Nanobody mutations against a Rhizobacter phenol degradation protein

The site on this target, the phenol degradation protein meta from an unclassified Rhizobacter, poses a mixed chemical problem. Its strands present glutamate, arginine and glutamine, while its loops present several prolines. A binder has to cover the nonpolar rings without leaving buried polar groups short of partners.

Target sequence: MYSPLTYHYSRDPDHQYVWMVGVERERPNGVVSGLTYFSNSFGQPSAYAYVGQRLTDFSDWNRLYAQWTAGLIYGYKPPFDDKVPLNYRGFSPGLVLTVGWQLTPTLSTQVNVLGNSALMFQLSAVVP

Starting nanobody (VHH): EVQLVESGGGLVQAGGSLRLSCVASGIDNGLYRMAWYRQPPGNERDWVATIYRTITDYADSVKGRFTVSRDNAKNTLYLQMNSLEPEDTATYYCWDILDNIWGQGTLVTVSS

Co-folded model of the target and the binder:
């Protein structure tokens, strides 16, 4: 069997429903890479491809982790192509900051900070 | 290539204790997210325990009796089994979840 996959389900606590699914690979040194597919808050299908770093050394709180990712967002097209910075033909740079909690060795929950306008609640499971 | 080798199995009387070892070779970080499984004779593999960093989880049938631990300096995963029962008789395997690699197994026999 292959590398573990993380399945994501989340929703935005803002006024508009945003769903997301994705896969993420975590390496033992904390480097992550992944791909998500989501509906942006304007109903357009969107994707985010990223790399980043998971941080886990919060001494007394061994279940707590933080994470940052950076990558490319695709799917903010006219008439909403001005809703993300540096949008070129639907592509934009992305940065996501995350605080999470490891529930079990294979299950975690996290909050993703999406710019200055949204929080995304995410549940992740490790799959073989 | 990553390889996992279990050891420490054997014959033990009920109520006894045994410590299994799983030594990883071929990579320095091979014990990041690991599990122990066991296969009783004539049955399917059953989950025993999982470890990720310092976070552990156990099957209900072994909670309080088994403890998983790790020594990163030795690239070794341990399973401490206390208060053994005849129902614990099985071949025990370690599993590297991230690489999907299994060891060859070590047989534990608990006599009554």
């Amino acid at each position: 069997m292959y590398s573990p996959l993380t399945y994501h389900y989340s929703r935005d606590p803002d006024h508009q429903y945003v769903w997301m699914v994705g896969v993420e690979r975590e390496r033992p040194n904390g480097v992550v890479s992944g791909l998500t597919y989501f509906s942006n808050s304007f109903g357009q299908p969107s994707a985010y491809a990223y790399v980043g770093q998971r941080l886990t050394d919060f001494s007394d709180w061994n279940r707590l982790y933080a994470q940052w990712t950076a990558g490319l967002i695709y799917g903010y097209k006219p008439p909403f192509d001005d809703k993300v910075p540096l949008n070129y033909r639907g592509f934009s740079p992305g940065l996501v900051l995350t605080v999470g909690w490891q529930l079990t060795p294979t299950l975690s929950t996290q909050v993703n900070v999406l710019g200055n306008s949204a929080l995304m609640f995410q549940l992740s499971a490790v799959v073989p | 290539e990553v390889q996992l080798v279990e050891s420490g199995g054997g014959l033990v009387q009920a109520g006894g204790s045994l410590r299994l070892s799983c030594v990883a070779s071929g990579i320095d970080n091979g014990l990041y997210r690991m599990a122990w499984y066991r296969q009783p004779p004539g049955n399917e593999r059953d989950w025993v325990a999982t470890i990720y960093r310092t976070i552990t989880d156990y099957a209900d049938s072994v909670k309080g009796r088994f403890t998983v631990s790790r020594d990163n300096a030795k690239n070794t995963l341990y399973l401490q089994m206390n208060s053994l029962e005849p129902e614990d008789t099985a071949t025990y395997y370690c599993w590297d979840i991230l690489d999907n690699i299994w060891g060859q197994g070590t047989l534990v026999t608990v006599s009554s």

Residues are numbered sequentially along each chain, not by an antibody scheme. All structures and changes in binding were computed, and none were measured in the lab.

In the starting model, the binder's CDR1 lay against target Glu26 and Pro28, CDR2 gathered around target Asn62, Gln102 and Pro105, and CDR3 reached both ends of the target chain. Each mutant was made from the running best, initially this design, and compared with it.

1. Y32L replaced a CDR1 tyrosine that hydrogen-bonded to target Glu26 and lay against both Glu26 and Pro28. The mutation was predicted to be beneficial, and this mutant became the running best. Leucine gave up the hydrogen bond but still touched both residues. Binder Tyr52 gained packing against Glu26, and binder Arg53 exchanged a hydrogen bond to the target's Asn62 backbone for a salt bridge with Glu26. The smaller side chain may have given its neighbours better access to the glutamate.

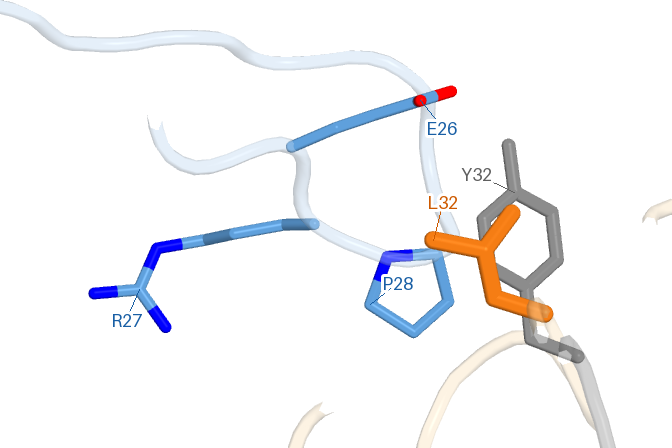
Y32L beside target Glu26, Arg27 and Pro28, with the old side chain in gray, the new one in orange and target residues in blue. In every panel, a dashed line is a polar contact in that particular model; the text counts only contacts that most of the models share.

2. Y52D changed the CDR2 tyrosine that hydrogen-bonded to target Glu26 and rested against Glu26, Gln102 and Pro105. Computed binding went down sharply, and the nanobody could not be placed reliably on the target. Aspartate probably both removed the ring's packing and brought a repelling charge near Glu26.

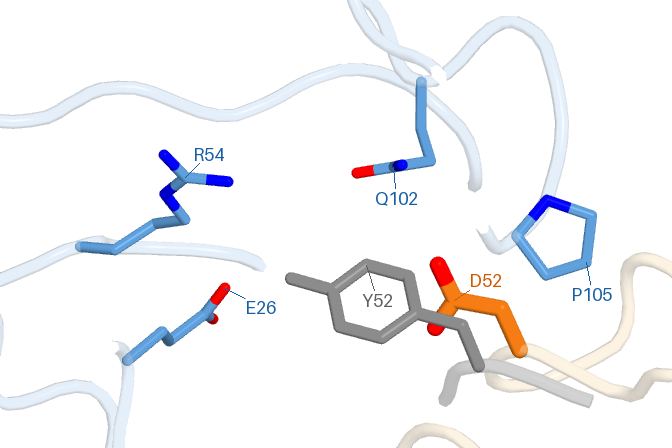
Y52D among target Glu26, Arg54, Gln102 and Pro105.

3. L32V/R53L altered the leucine touching target Glu26 and Pro28, along with the arginine that paired with Glu26 and leaned on target Thr56. The pair was predicted to weaken binding. Val32 reached only Pro28 and Leu53 only Thr56. Losing Glu26 from both positions was the likely cost, even though binder Arg33 formed a salt bridge with it.

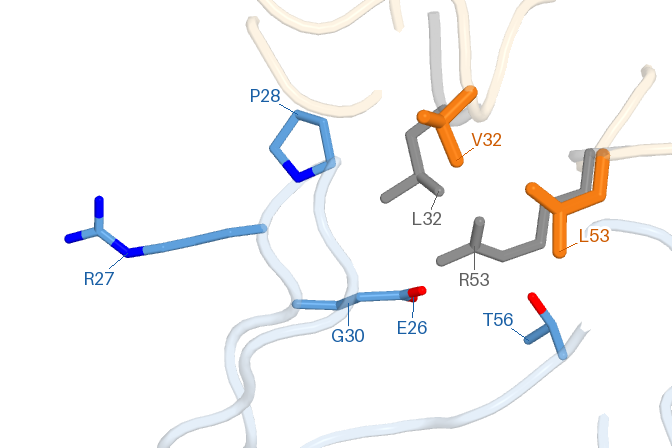
L32V/R53L with target Glu26, Arg27, Pro28 and Thr56.

4. R33G/D57W replaced a CDR1 arginine that hydrogen-bonded to the backbone of target Pro105 and touched Val126, and a CDR2 aspartate that sat against Pro105. This mutant was far inferior by the score, and no dependable complex emerged. Loss of the arginine's contacts or crowding by tryptophan could have been responsible.

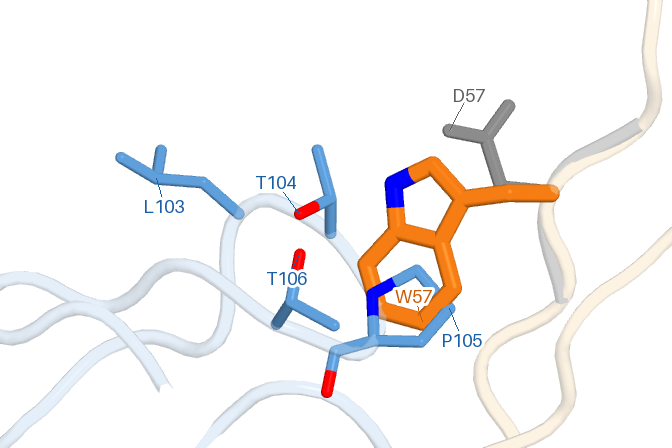
D57W, laid onto the earlier design's pose, near target Thr104, Pro105 and Thr106.

5. T56M lengthened a binder CDR2 residue that only grazed target Pro105. It was predicted to be neutral and was not kept. Methionine likewise just brushed the proline. Binder Thr54 gained a backbone hydrogen bond with target Asn62, while binder Arg33 paired with target Glu26 but approached the like charge of target Arg54. These effects may have cancelled.

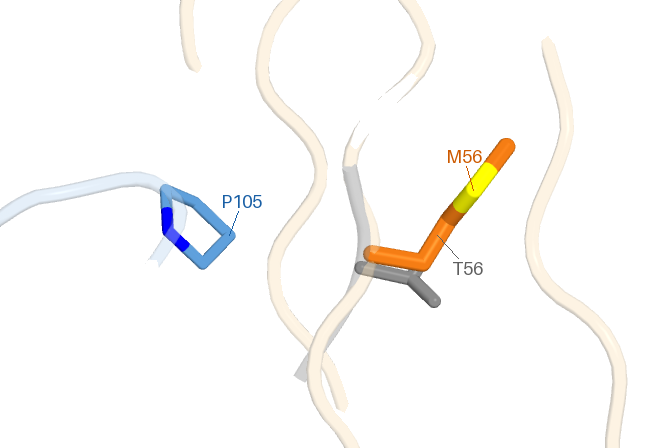
T56M next to target Pro105.

6. Y52M/W95E removed two aromatic rings, the tyrosine spanning target Glu26, Gln102 and Pro105 and the CDR3 tryptophan on target Pro128. Computed binding fell steeply. Met52 still met Gln102 and Pro105 but lost Glu26, and Glu95 found no lasting partner. Methionine has no hydroxyl to donate a hydrogen bond and glutamate covers proline poorly, so either mutation could have contributed.

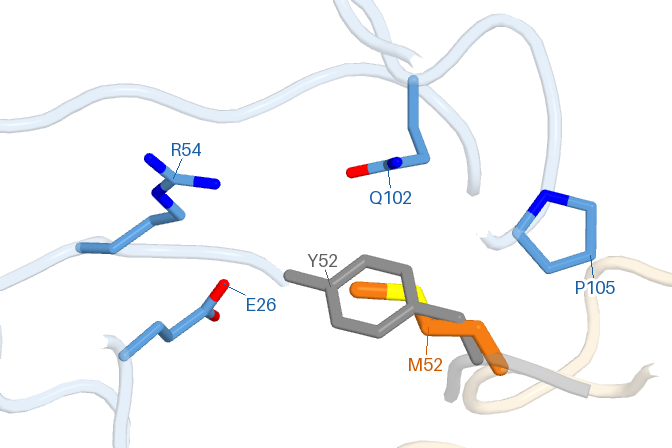
Y52M among target Glu26, Arg54, Gln102 and Pro105.

7. G30F/I55M changed a CDR1 glycine at the edge of target Pro28 and a CDR2 isoleucine against target Arg63, Gln102 and Pro105. Computed binding stayed about level, and the running best stood. Phe30 settled onto Pro28, and Met55 added target Thr104. Binder Leu32 and Arg53 picked up contacts with target Arg27, but binder Thr54 lost its hydrogen bond to target Asn62 and binder Arg33 neared target Arg54. The extra packing may have been offset by these polar costs.

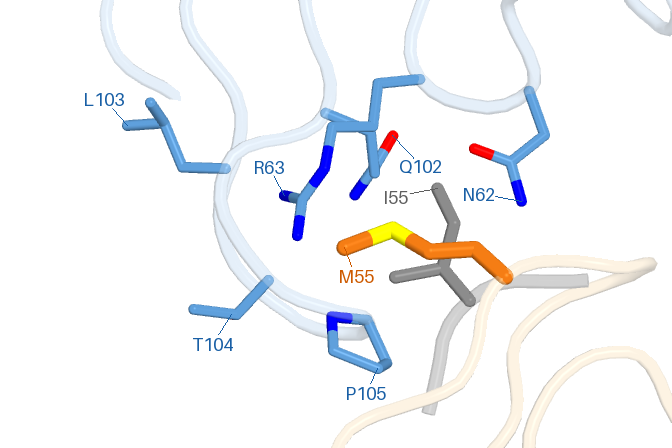
I55M with target Asn62, Arg63, Gln102, Thr104 and Pro105.

8. N29T/G30S altered adjacent CDR1 residues, an asparagine resting on target Pro28 and the glycine that skimmed it. The mutant was about equal by the score and was set aside. Thr29 kept the proline contact and Ser30 made no consistent contact, suggesting that both positions tolerated small polar side chains.

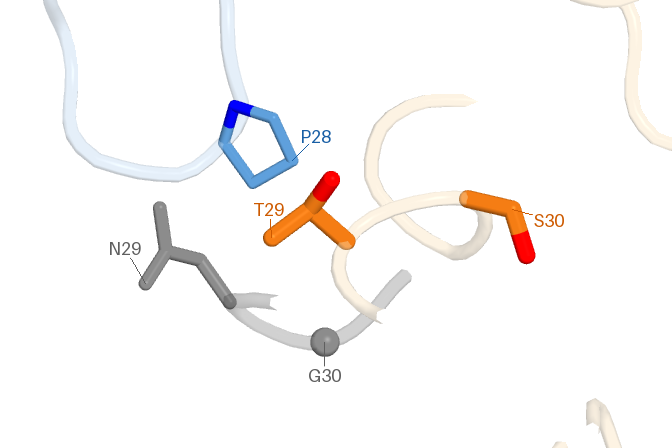
N29T/G30S beside target Pro28, with the old binder laid onto the new pose.

9. L32I/T50V made conservative exchanges at the leucine on target Glu26 and Pro28 and the CDR2 threonine on target Pro105. Together they were predicted to weaken binding greatly. Both new residues kept the same partners, so the contacts did not explain the drop. The altered branching at 32 or the missing hydroxyl at 50 might have mattered.

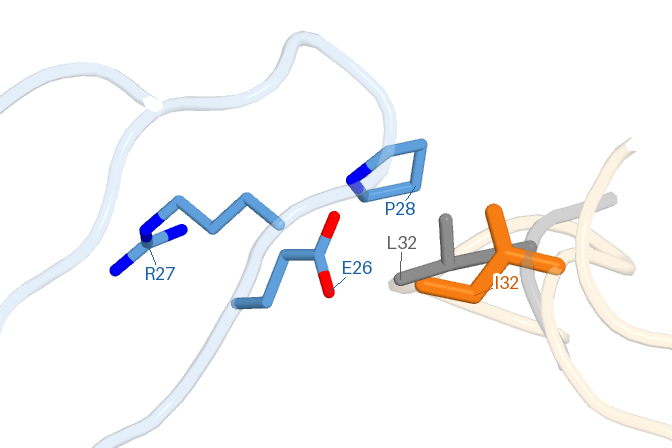
L32I beside target Glu26, Arg27 and Pro28.

10. R33W replaced the arginine that bonded to the backbone of target Pro105 and lay against Val126. It was predicted to be strongly deleterious. Tryptophan preserved both interactions and added target Thr106, leaving no lost contact to blame. Arginine's charge or flexibility may have suited this spot near target Glu26 better than a rigid, neutral ring.

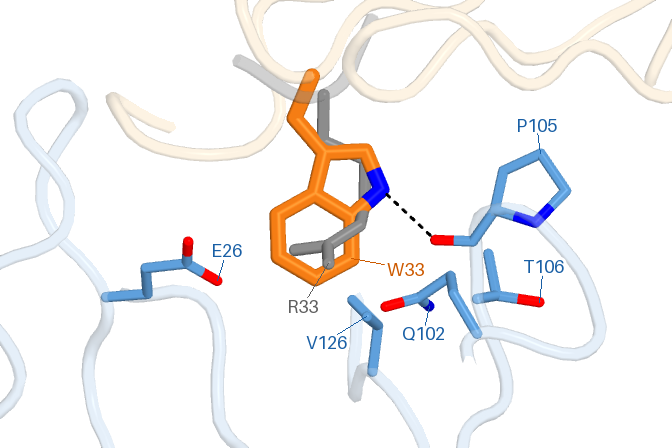
R33W with target Glu26, Gln102, Pro105, Thr106 and Val126.

11. L32P/I51F changed the leucine contacting target Glu26 and Pro28 and a CDR2 isoleucine that scarcely reached target Pro105. The result was far inferior by the score, with no trustworthy binding orientation. Proline may have distorted CDR1, or phenylalanine may have disturbed the packing that supports CDR2.

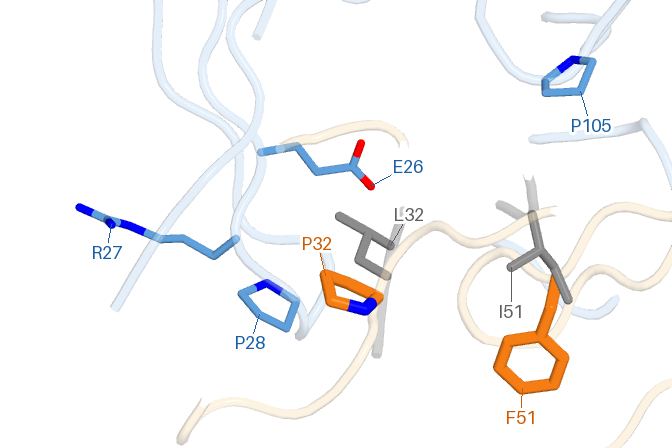
L32P/I51F with target Glu26, Arg27, Pro28 and Pro105.

12. N29D/L98M replaced the asparagine on target Pro28 and a CDR3 leucine in faint contact with target Arg25 and Glu26. Computed binding went up, and both mutations joined Y32L in the running best. Asp29 stayed on Pro28 and formed a salt bridge with target Arg27, whose backbone also gained a hydrogen bond from binder Arg53. Met98 merely brushed target Tyr2, Glu26 and Val126. The new charge pair was a plausible cause, although neither mutation was tested alone.

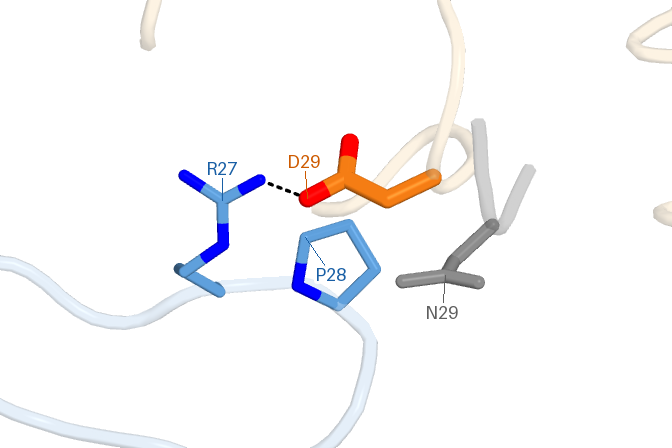
N29D beside target Arg27 and Pro28, with the old binder laid onto the new pose.

13. D99N removed the charge from a CDR3 aspartate that had no stable partner on the target. Predicted binding hardly moved, and the mutation was not carried forward. Asn99 only grazed target Tyr2 and Pro4, probably too lightly to matter.

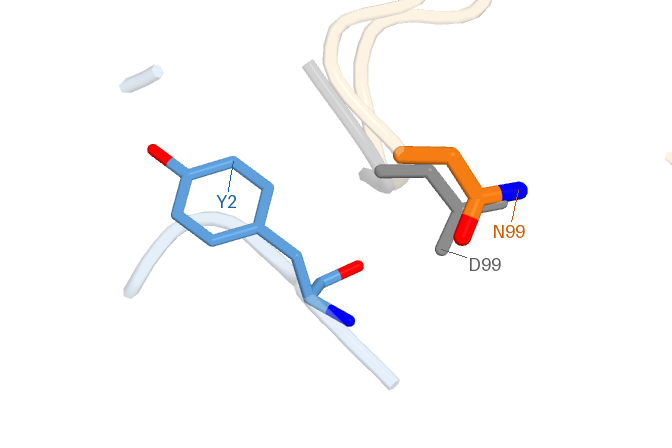
D99N near target Tyr2.

14. T50Y put a large ring in place of the threonine against target Pro105. A large fall in computed binding followed. Tyr50 touched target Gln102 and Pro105 and hydrogen-bonded to the Pro105 backbone, but the nanobody shifted. Binder Arg33 gained bonds to target Glu26 and Gln102 while nearing the positive charge of target Arg54. Meanwhile binder Leu32, Tyr52 and Arg53 lost their contacts with target Pro28, Pro105 and Arg27, respectively. The ring seemed too bulky to fit without displacing the rest of the interface.

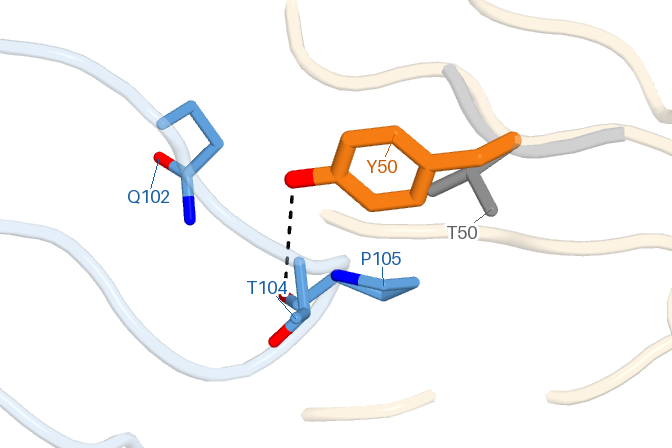
T50Y with target Gln102, Thr104 and Pro105, the old binder laid onto the new pose.

15. D57G removed the aspartate side chain that rested on target Pro105. The change was predicted to be neutral and was not retained. Gly57 hardly reached the proline, so the aspartate's contact apparently contributed little. This suggested that mutant 4 had suffered from losing binder Arg33 or gaining tryptophan, more than from losing Asp57.

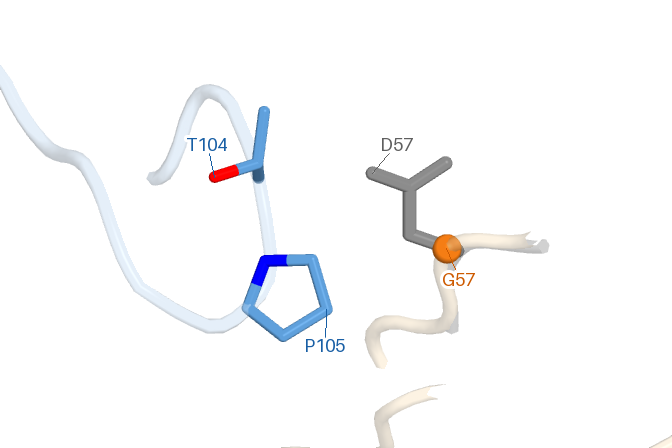
D57G beside target Thr104 and Pro105.

16. D99S placed a small hydroxyl side chain where the CDR3 aspartate had made no persistent contact. Computed binding was essentially unchanged, and the running best remained. Ser99 also found no regular partner, consistent with a position at the margin of the interface.

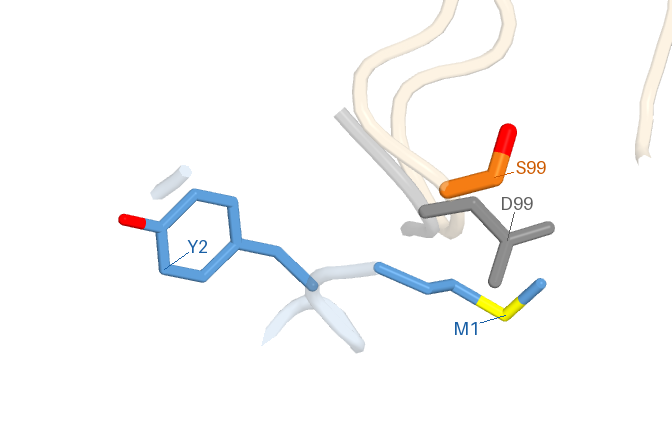
D99S near target Met1 and Tyr2.

17. I51M/Y52E changed the isoleucine that skimmed target Pro105 and the tyrosine that bonded to target Glu26 while covering Gln102 and Pro105. The pair was predicted to be severely deleterious, and the binder's position could not be modelled with confidence. As in mutant 2, an acid had replaced the ring near Glu26, making repulsion and lost packing likely causes, though I51M could also have contributed.

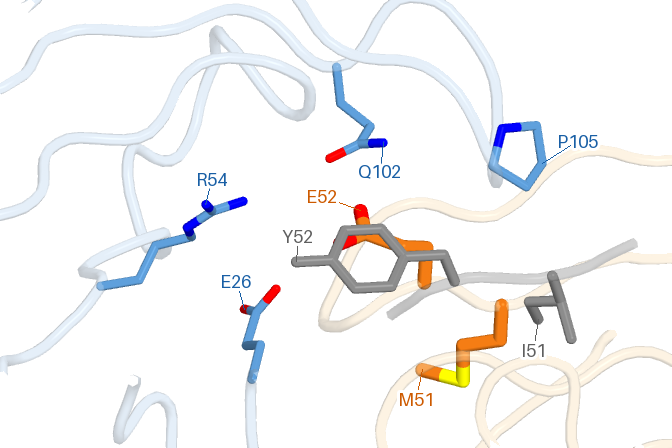
I51M/Y52E among target Glu26, Arg54, Gln102 and Pro105.

The overall best was mutant 12, which carried N29D/Y32L/L98M. It was far superior to the starting design by the score, and its interface was predicted with moderate confidence.

Final sequence: EVQLVESGGGLVQAGGSLRLSCVASGIDDGLLRMAWYRQPPGNERDWVATIYRTITDYADSVKGRFTVSRDNAKNTLYLQMNSLEPEDTATYYCWDIMDNIWGQGTLVTVSS

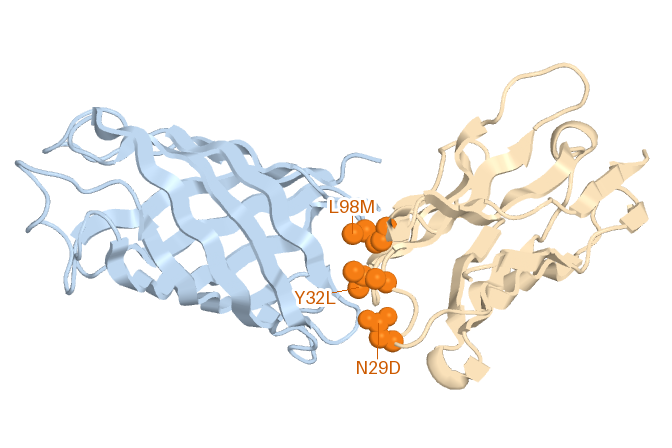
The final complex, with the target in pale blue, the binder in pale orange and the side chains that differ from the start as orange spheres.

The predictions favored a binder that satisfies target Glu26 while covering target Pro28 and Pro105. Binder Tyr52 appeared central, offering a hydroxyl to Glu26 and a ring to Gln102 and Pro105. Around it, the favored binder residues were Arg53 for a salt bridge with Glu26, Arg33 for the Pro105 backbone, and Leu32 for nonpolar packing on Glu26 and Pro28. An acid at 29 facing target Arg27 and an aromatic ring at 95 over target Pro128 also belonged to the best design, although these positions, like 53, were only varied in pairs.

The predictions disfavored acids at binder position 52, tryptophan at 33 and a bulky ring in place of the small Thr50. Every double mutant that replaced Leu32 also lost computed binding. Binder positions 30, 55, 56 and 99 accepted the mutations tried, and 57 accepted glycine, but none of these brought a predicted gain. Added contacts alone were a poor guide, since several mutants gained them without any rise in computed binding.